The target is a thiol-disulfide oxidoreductase from unclassified Bdellovibrionales, possibly a single domain of it.

Target sequence: MDKLTILYDGKCFMCENRVRHFLKLDKANVLTGQDYTQAEFDVSVYHLKMSDVDKYMHSIDSQGNVYQGIDTFIEIFKRIPKYKTLSRLLKLPLIKTIAQGFYHILAVYIRPRLPKRNCSKNVCQ

Starting nanobody binder, numbered sequentially along the chain: QVQLQESGGGLVQAGGSLRLSCAASGSISDIHQAGWYRQAPGKQREFVAISFERGTNYAGSVKGRFTISRDNAKNTVYLQMNSLEPEDTAVYYCNVLADKNSYWGQGTQVTVSA

All structures and binding effects below are predicted by computation rather than measured in a laboratory.

## Trial 1

Replacing Ser29→Glu and Asn57→Tyr in the starting design, the initial baseline, is predicted to impair binding severely. Binder Ser29 only grazes target Lys3, whereas Asn57 in CDR2 hydrogen-bonds to target His47 and the Val45 backbone. A bulky ring may disrupt those bonds, but the variant has no reliable pose to confirm this.

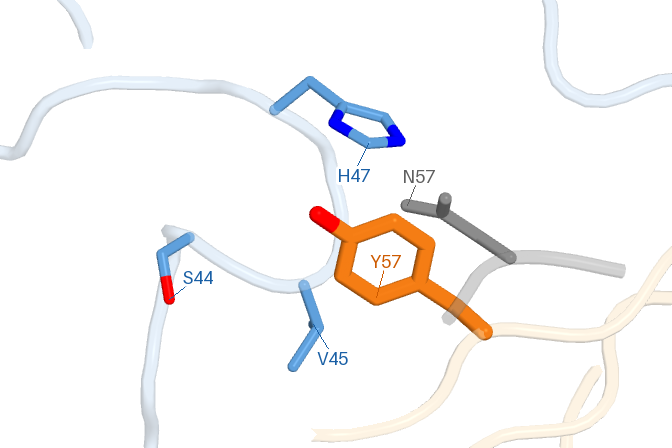
Asn57→Tyr near target Ser44, Val45 and His47, with the old side chain gray, the new one orange and target residues blue. Dashes in these pictures mark polar contacts in a single prediction; the discussion ignores those that don't recur across predictions.

## Trial 2

With Glu53→Tyr and Asp99→Leu, predicted binding is essentially unchanged. Tyr53 keeps the backbone hydrogen bond to target Ser62 but forfeits the salt bridge to Lys3. Leu99 in CDR3 gains contacts with target Asn29 and Thr32, while binder Lys100 loses its bonds to target Asp26 and Leu31. Gains and losses may cancel, and the baseline stays.

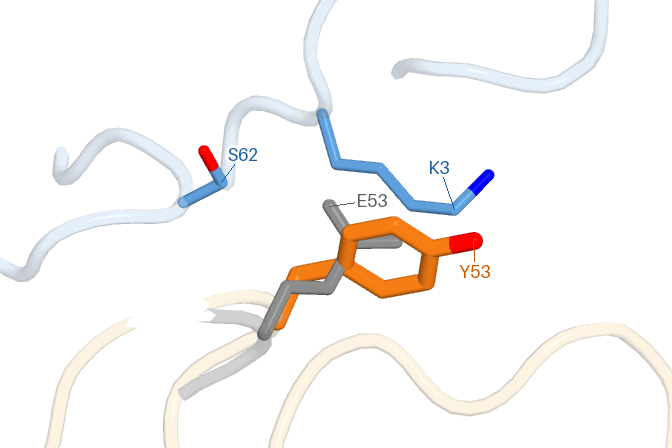
Glu53→Tyr beside target Lys3 and Ser62.

## Trial 3

The pair Phe52→Tyr and Arg54→Leu, both in CDR2, is far inferior by the score. In the baseline, Phe52 nestles against target Tyr46, Ile60, Gln63 and Gly64, and Arg54 bonds to target Asp2 and Ser62. An added hydroxyl or a nonpolar leucine could be at fault; the variant's placement is too uncertain to tell.

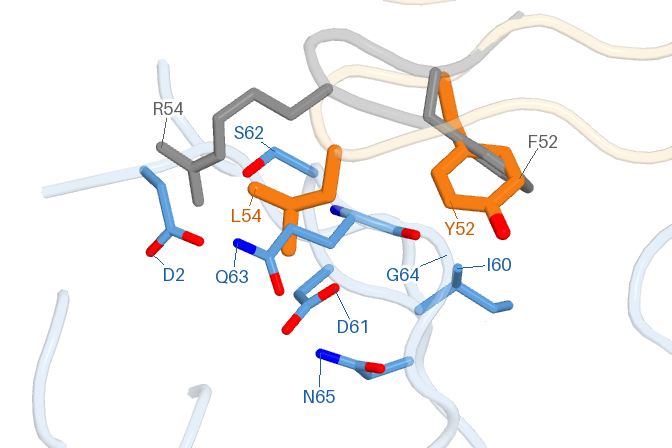
Phe52→Tyr and Arg54→Leu, overlaid on the baseline pose, near target Asp2 and Ile60 to Asn65.

## Trial 4

Phe52→Tyr with Gly55→Asn is predicted to impair binding. No dependable pose emerges. The recurrence of Tyr52 hints that its site disfavors a hydroxyl, although asparagine could also crowd the spot where binder Gly55 skims target Ser62 and Gln63.

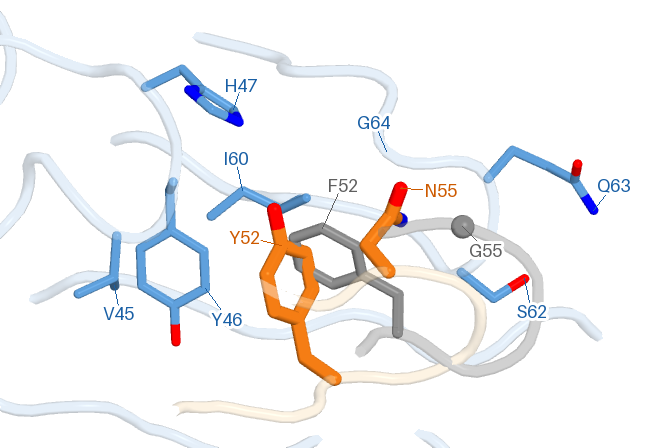
Phe52→Tyr and Gly55→Asn near target Tyr46, Ile60, Ser62, Gln63 and Gly64.

## Trial 5

On its own, Lys100→Gln is inferior by the score. The CDR3 lysine forms a salt bridge with target Asp26 and hydrogen bonds with Asn29 and the Leu31 backbone. Shorter, neutral glutamine cannot supply the charge pairing, which may explain the decline and the unsettled pose.

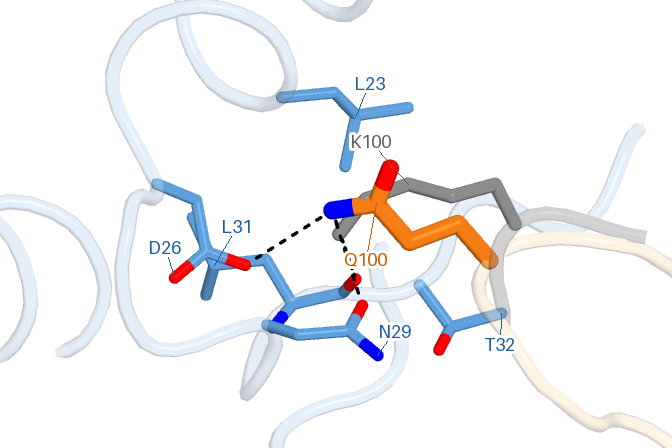
Lys100→Gln near target Asp26, Asn29 and Leu31.

## Trial 6

Asp30→Tyr and Phe52→Ala are together predicted to impair binding greatly. Binder Asp30 in CDR1 only brushes target Lys3 and Asn29, while alanine removes the ring that meets target Tyr46 and Ile60. Lost packing is a plausible cause, though the model cannot place this variant reliably.

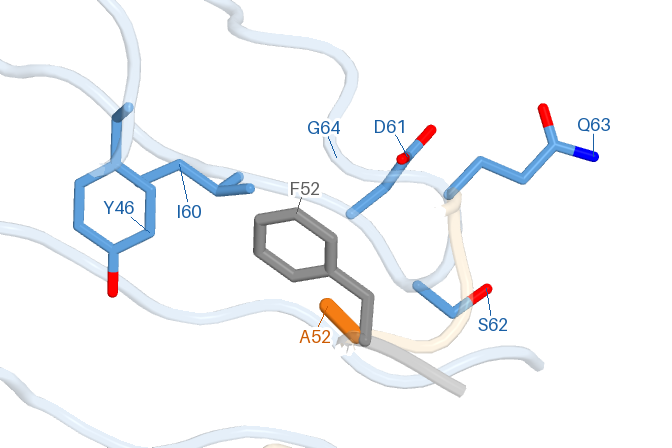
Phe52→Ala, overlaid on the baseline pose, near target Tyr46, Ile60, Gln63 and Gly64.

## Trial 7

Combining Ser29→Gly with Phe52→Arg gives a design far inferior by the score. Its binding mode is unresolved. Glycine may loosen CDR1, and arginine brings a charge to the partly hydrophobic patch around target Ile60. Phe52 appears hard to substitute, although each replacement there comes with a second change.

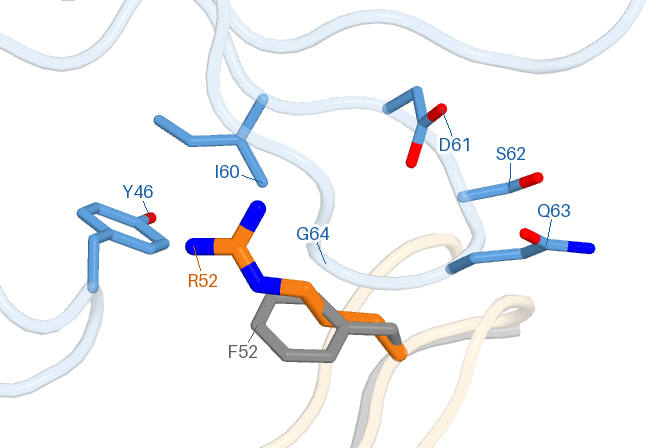
Phe52→Arg, overlaid on the baseline pose, near target Tyr46, Ile60, Gln63 and Gly64.

## Trial 8

Asn57→His plus Asp99→Glu is predicted to impair binding. Binder Asp99 has no persistent target contact to lose, so suspicion falls on histidine, which may not reproduce the amide's bonds to target Val45 and His47. No trustworthy pose is available to check.

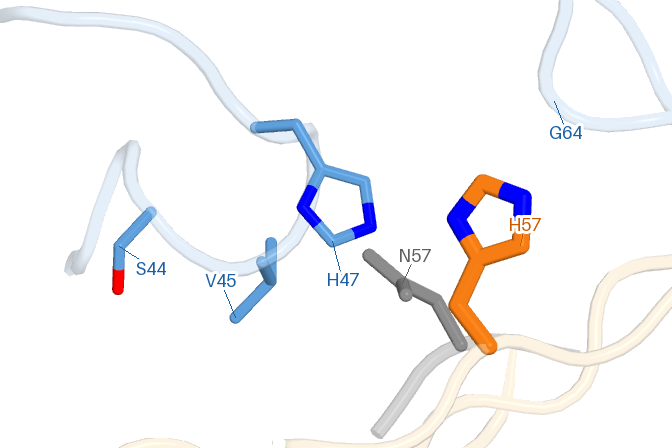
Asn57→His near target Ser44, Val45 and His47.

## Trial 9

The replacements Gln33→Arg and Arg54→Asn are markedly inferior by the score. Gln33 in CDR1 lies against target Tyr46 and hydrogen-bonds to it. Arginine may be too long or unsuitably charged there, and Asn54 shortens the side chain beside target Gln63. With the pose uncertain, either could be responsible.

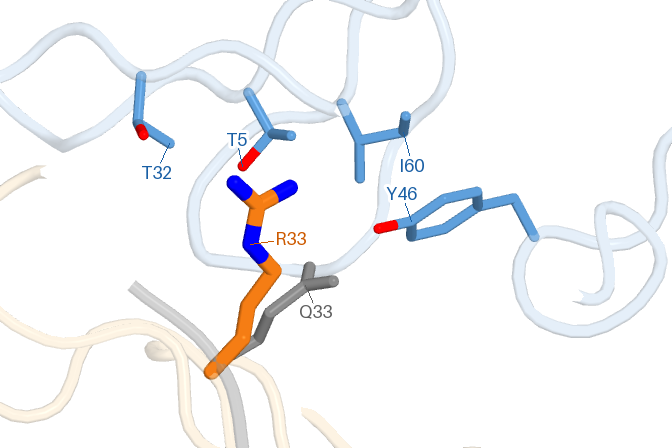
Gln33→Arg, overlaid on the baseline pose, near target Thr5, Thr32, Tyr46 and Ile60.

## Trial 10

His32→Tyr with Ser102→His is predicted to impair binding substantially. Binder His32 in CDR1 fits against target Lys3, Leu31 and Thr32, while Ser102 in CDR3 scarcely reaches target Gln34. The larger tyrosine may overfill its site, but no convincing pose is found.

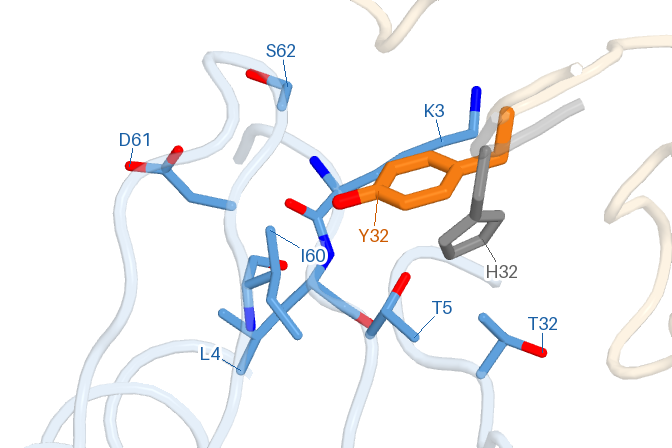
His32→Tyr, overlaid on the baseline pose, near target Lys3, Leu4, Thr5 and Thr32.

## Trial 11

The single replacement Gln33→Glu is superior by the score. Glutamate retains the packing and hydrogen bond with target Tyr46 and adds both with Thr5. Similar in size to glutamine, it probably benefits from a carboxylate that can accept hydrogen bonds from two hydroxyls. This design becomes the baseline.

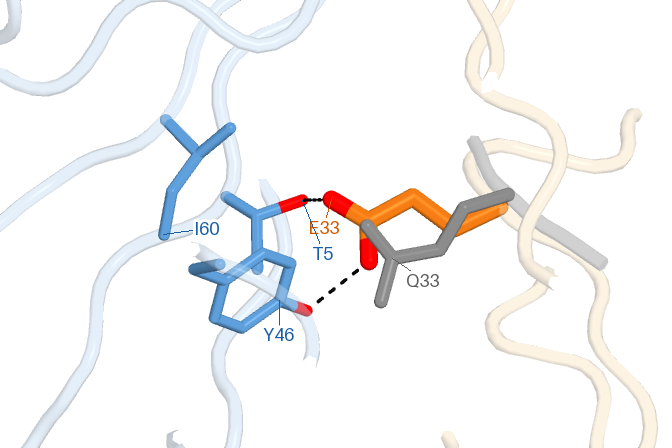
Gln33→Glu near target Thr5, Tyr46 and Ile60.

## Trial 12

Asp30→Asn and Arg54→Lys are jointly predicted to improve binding. In the current baseline, these binder positions form salt bridges with target Lys3 and Asp2, respectively, and both are lost. Asn30 instead rests against target Lys3 and Asn29, hydrogen-bonding to the latter's backbone, and binder His32 gains a bond to the target Val30 backbone. Lys54 keeps the backbone bond to target Ser62 and the contact with Gln63. The new backbone bonds may outweigh the lost charge pairs, and both replacements are carried forward.

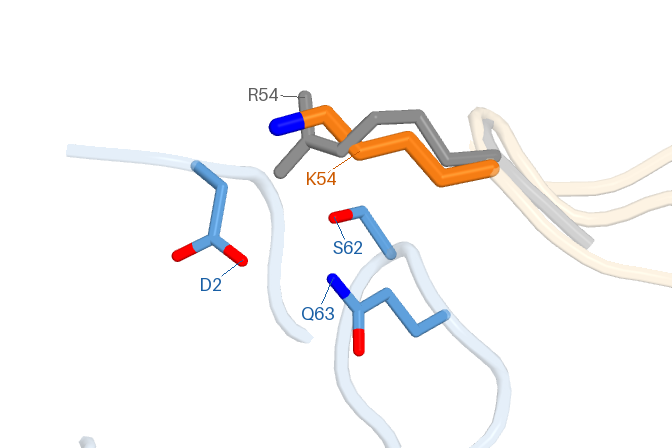
Arg54→Lys near target Asp2, Ser62 and Gln63.

## Trial 13

His32→Leu alone is far inferior by the score. Leucine cannot make the histidine's hydrogen bond to the target Val30 backbone, and the pose becomes uncertain. Taken with the tyrosine variant, this suggests that the site beside target Lys3 and Thr32 prefers a compact polar ring.

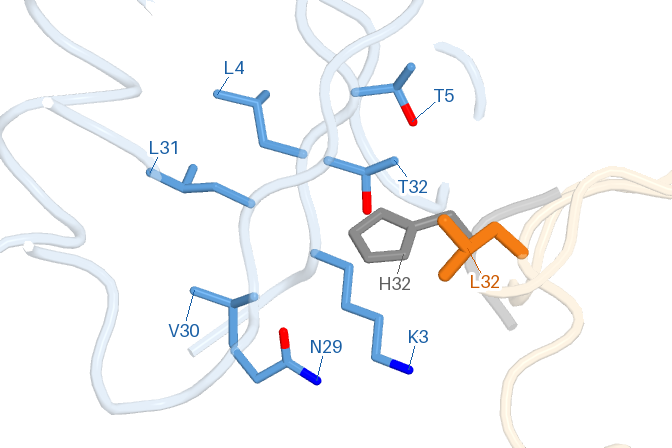
His32→Leu near target Lys3, Val30, Leu31 and Thr32.

## Trial 14

Gly55→Tyr and Asn57→Gly are predicted to impair binding sharply. Tyrosine adds bulk near target Ser62 and Gln63, while glycine removes the side chain that engages target Val45 and His47. Either could account for a variant that finds no well-defined placement.

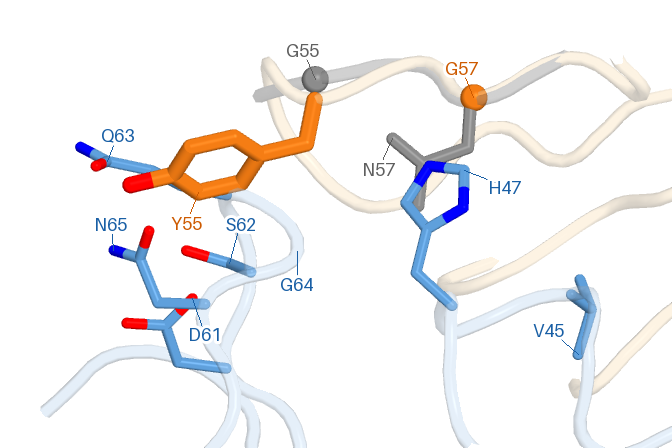
Gly55→Tyr and Asn57→Gly, overlaid on the baseline pose, near target Val45, His47, Ser62 and Gln63.

## Trial 15

With Asn30→Ile and Ser102→Asn, the design is greatly inferior by the score. Ile30 still touches target Lys3 and Asn29 but loses the hydrogen bond to the Asn29 backbone. Binder Asn102 gains one to target Gln38, where serine had no lasting contact. A nonpolar side chain may suit the first site poorly, though these contacts hardly explain so large a drop.

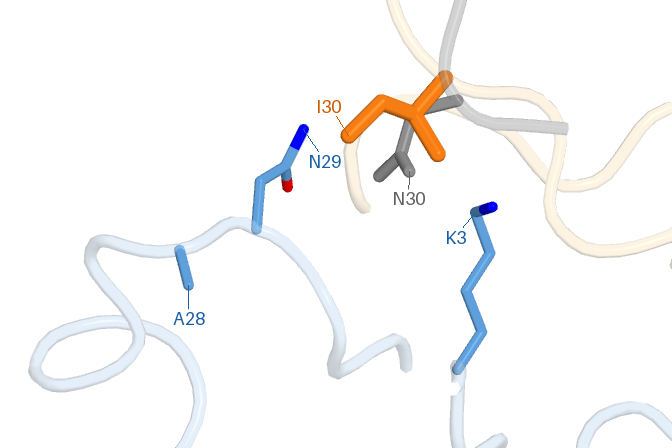
Asn30→Ile near target Lys3, Ala28 and Asn29.

## Trial 16

Ile50→Trp with Ser102→Asn is predicted to improve binding. Trp50 in CDR2 meets target Val45 as isoleucine does, perhaps covering more of it. Asn102 now hydrogen-bonds to target Gln34, binder Tyr37 gains packing and a hydrogen bond with target Asp42, and binder His32 settles against target Val30. Neither replacement can be credited alone, and both are kept. The result also points to Ile30 as the likelier liability in the preceding trial.

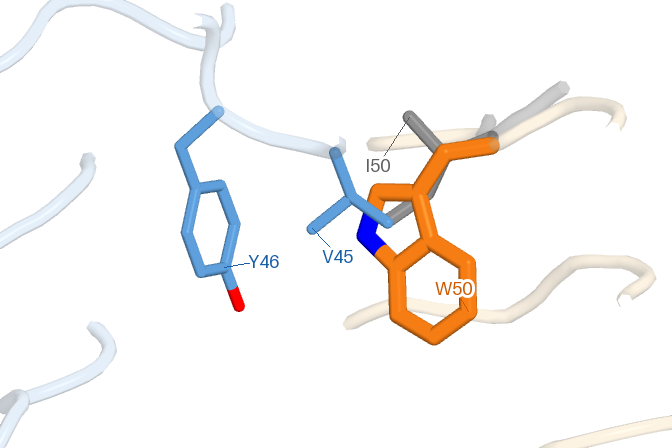
Ile50→Trp near target Val45 and Tyr46.

## Final design

The best design carries Asp30→Asn, Gln33→Glu, Ile50→Trp, Arg54→Lys and Ser102→Asn. It is far superior to the start by the score, and its predicted interface is moderately confident.

Final sequence: QVQLQESGGGLVQAGGSLRLSCAASGSISNIHEAGWYRQAPGKQREFVAWSFEKGTNYAGSVKGRFTISRDNAKNTVYLQMNSLEPEDTAVYYCNVLADKNNYWGQGTQVTVSA

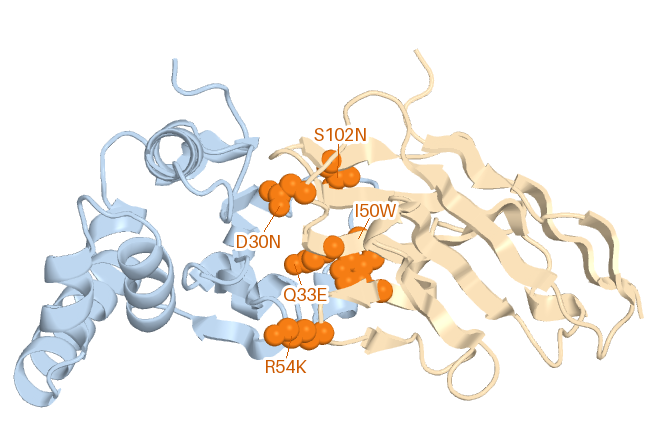
The final complex, with the target pale blue, the binder pale orange and side chains that differ from the start as orange spheres.

The predictions favor a hydrophobic center, with binder Phe52 against target Tyr46 and Ile60, and Trp50 and the framework residues Tyr37 and Phe47 around target Val45. Around it they favor well-fitted polar groups. Binder Glu33 bridges target Thr5 and Tyr46, Asn30 and His32 meet target Lys3 and the stretch from Asn29 to Thr32, Asn57 bonds to target Val45 and His47, and Lys100 pairs with target Asp26. Binder positions 53 and 54 hold target Ser62 through their backbones, and their salt bridges appear dispensable.

The clearest things to avoid are leucine at binder position 32 and glutamine at 100, each predicted to impair binding alone. Paired replacements also argue, less directly, against altering Phe52 or Asn57, enlarging Gly55, or placing isoleucine at 30 or arginine at 33.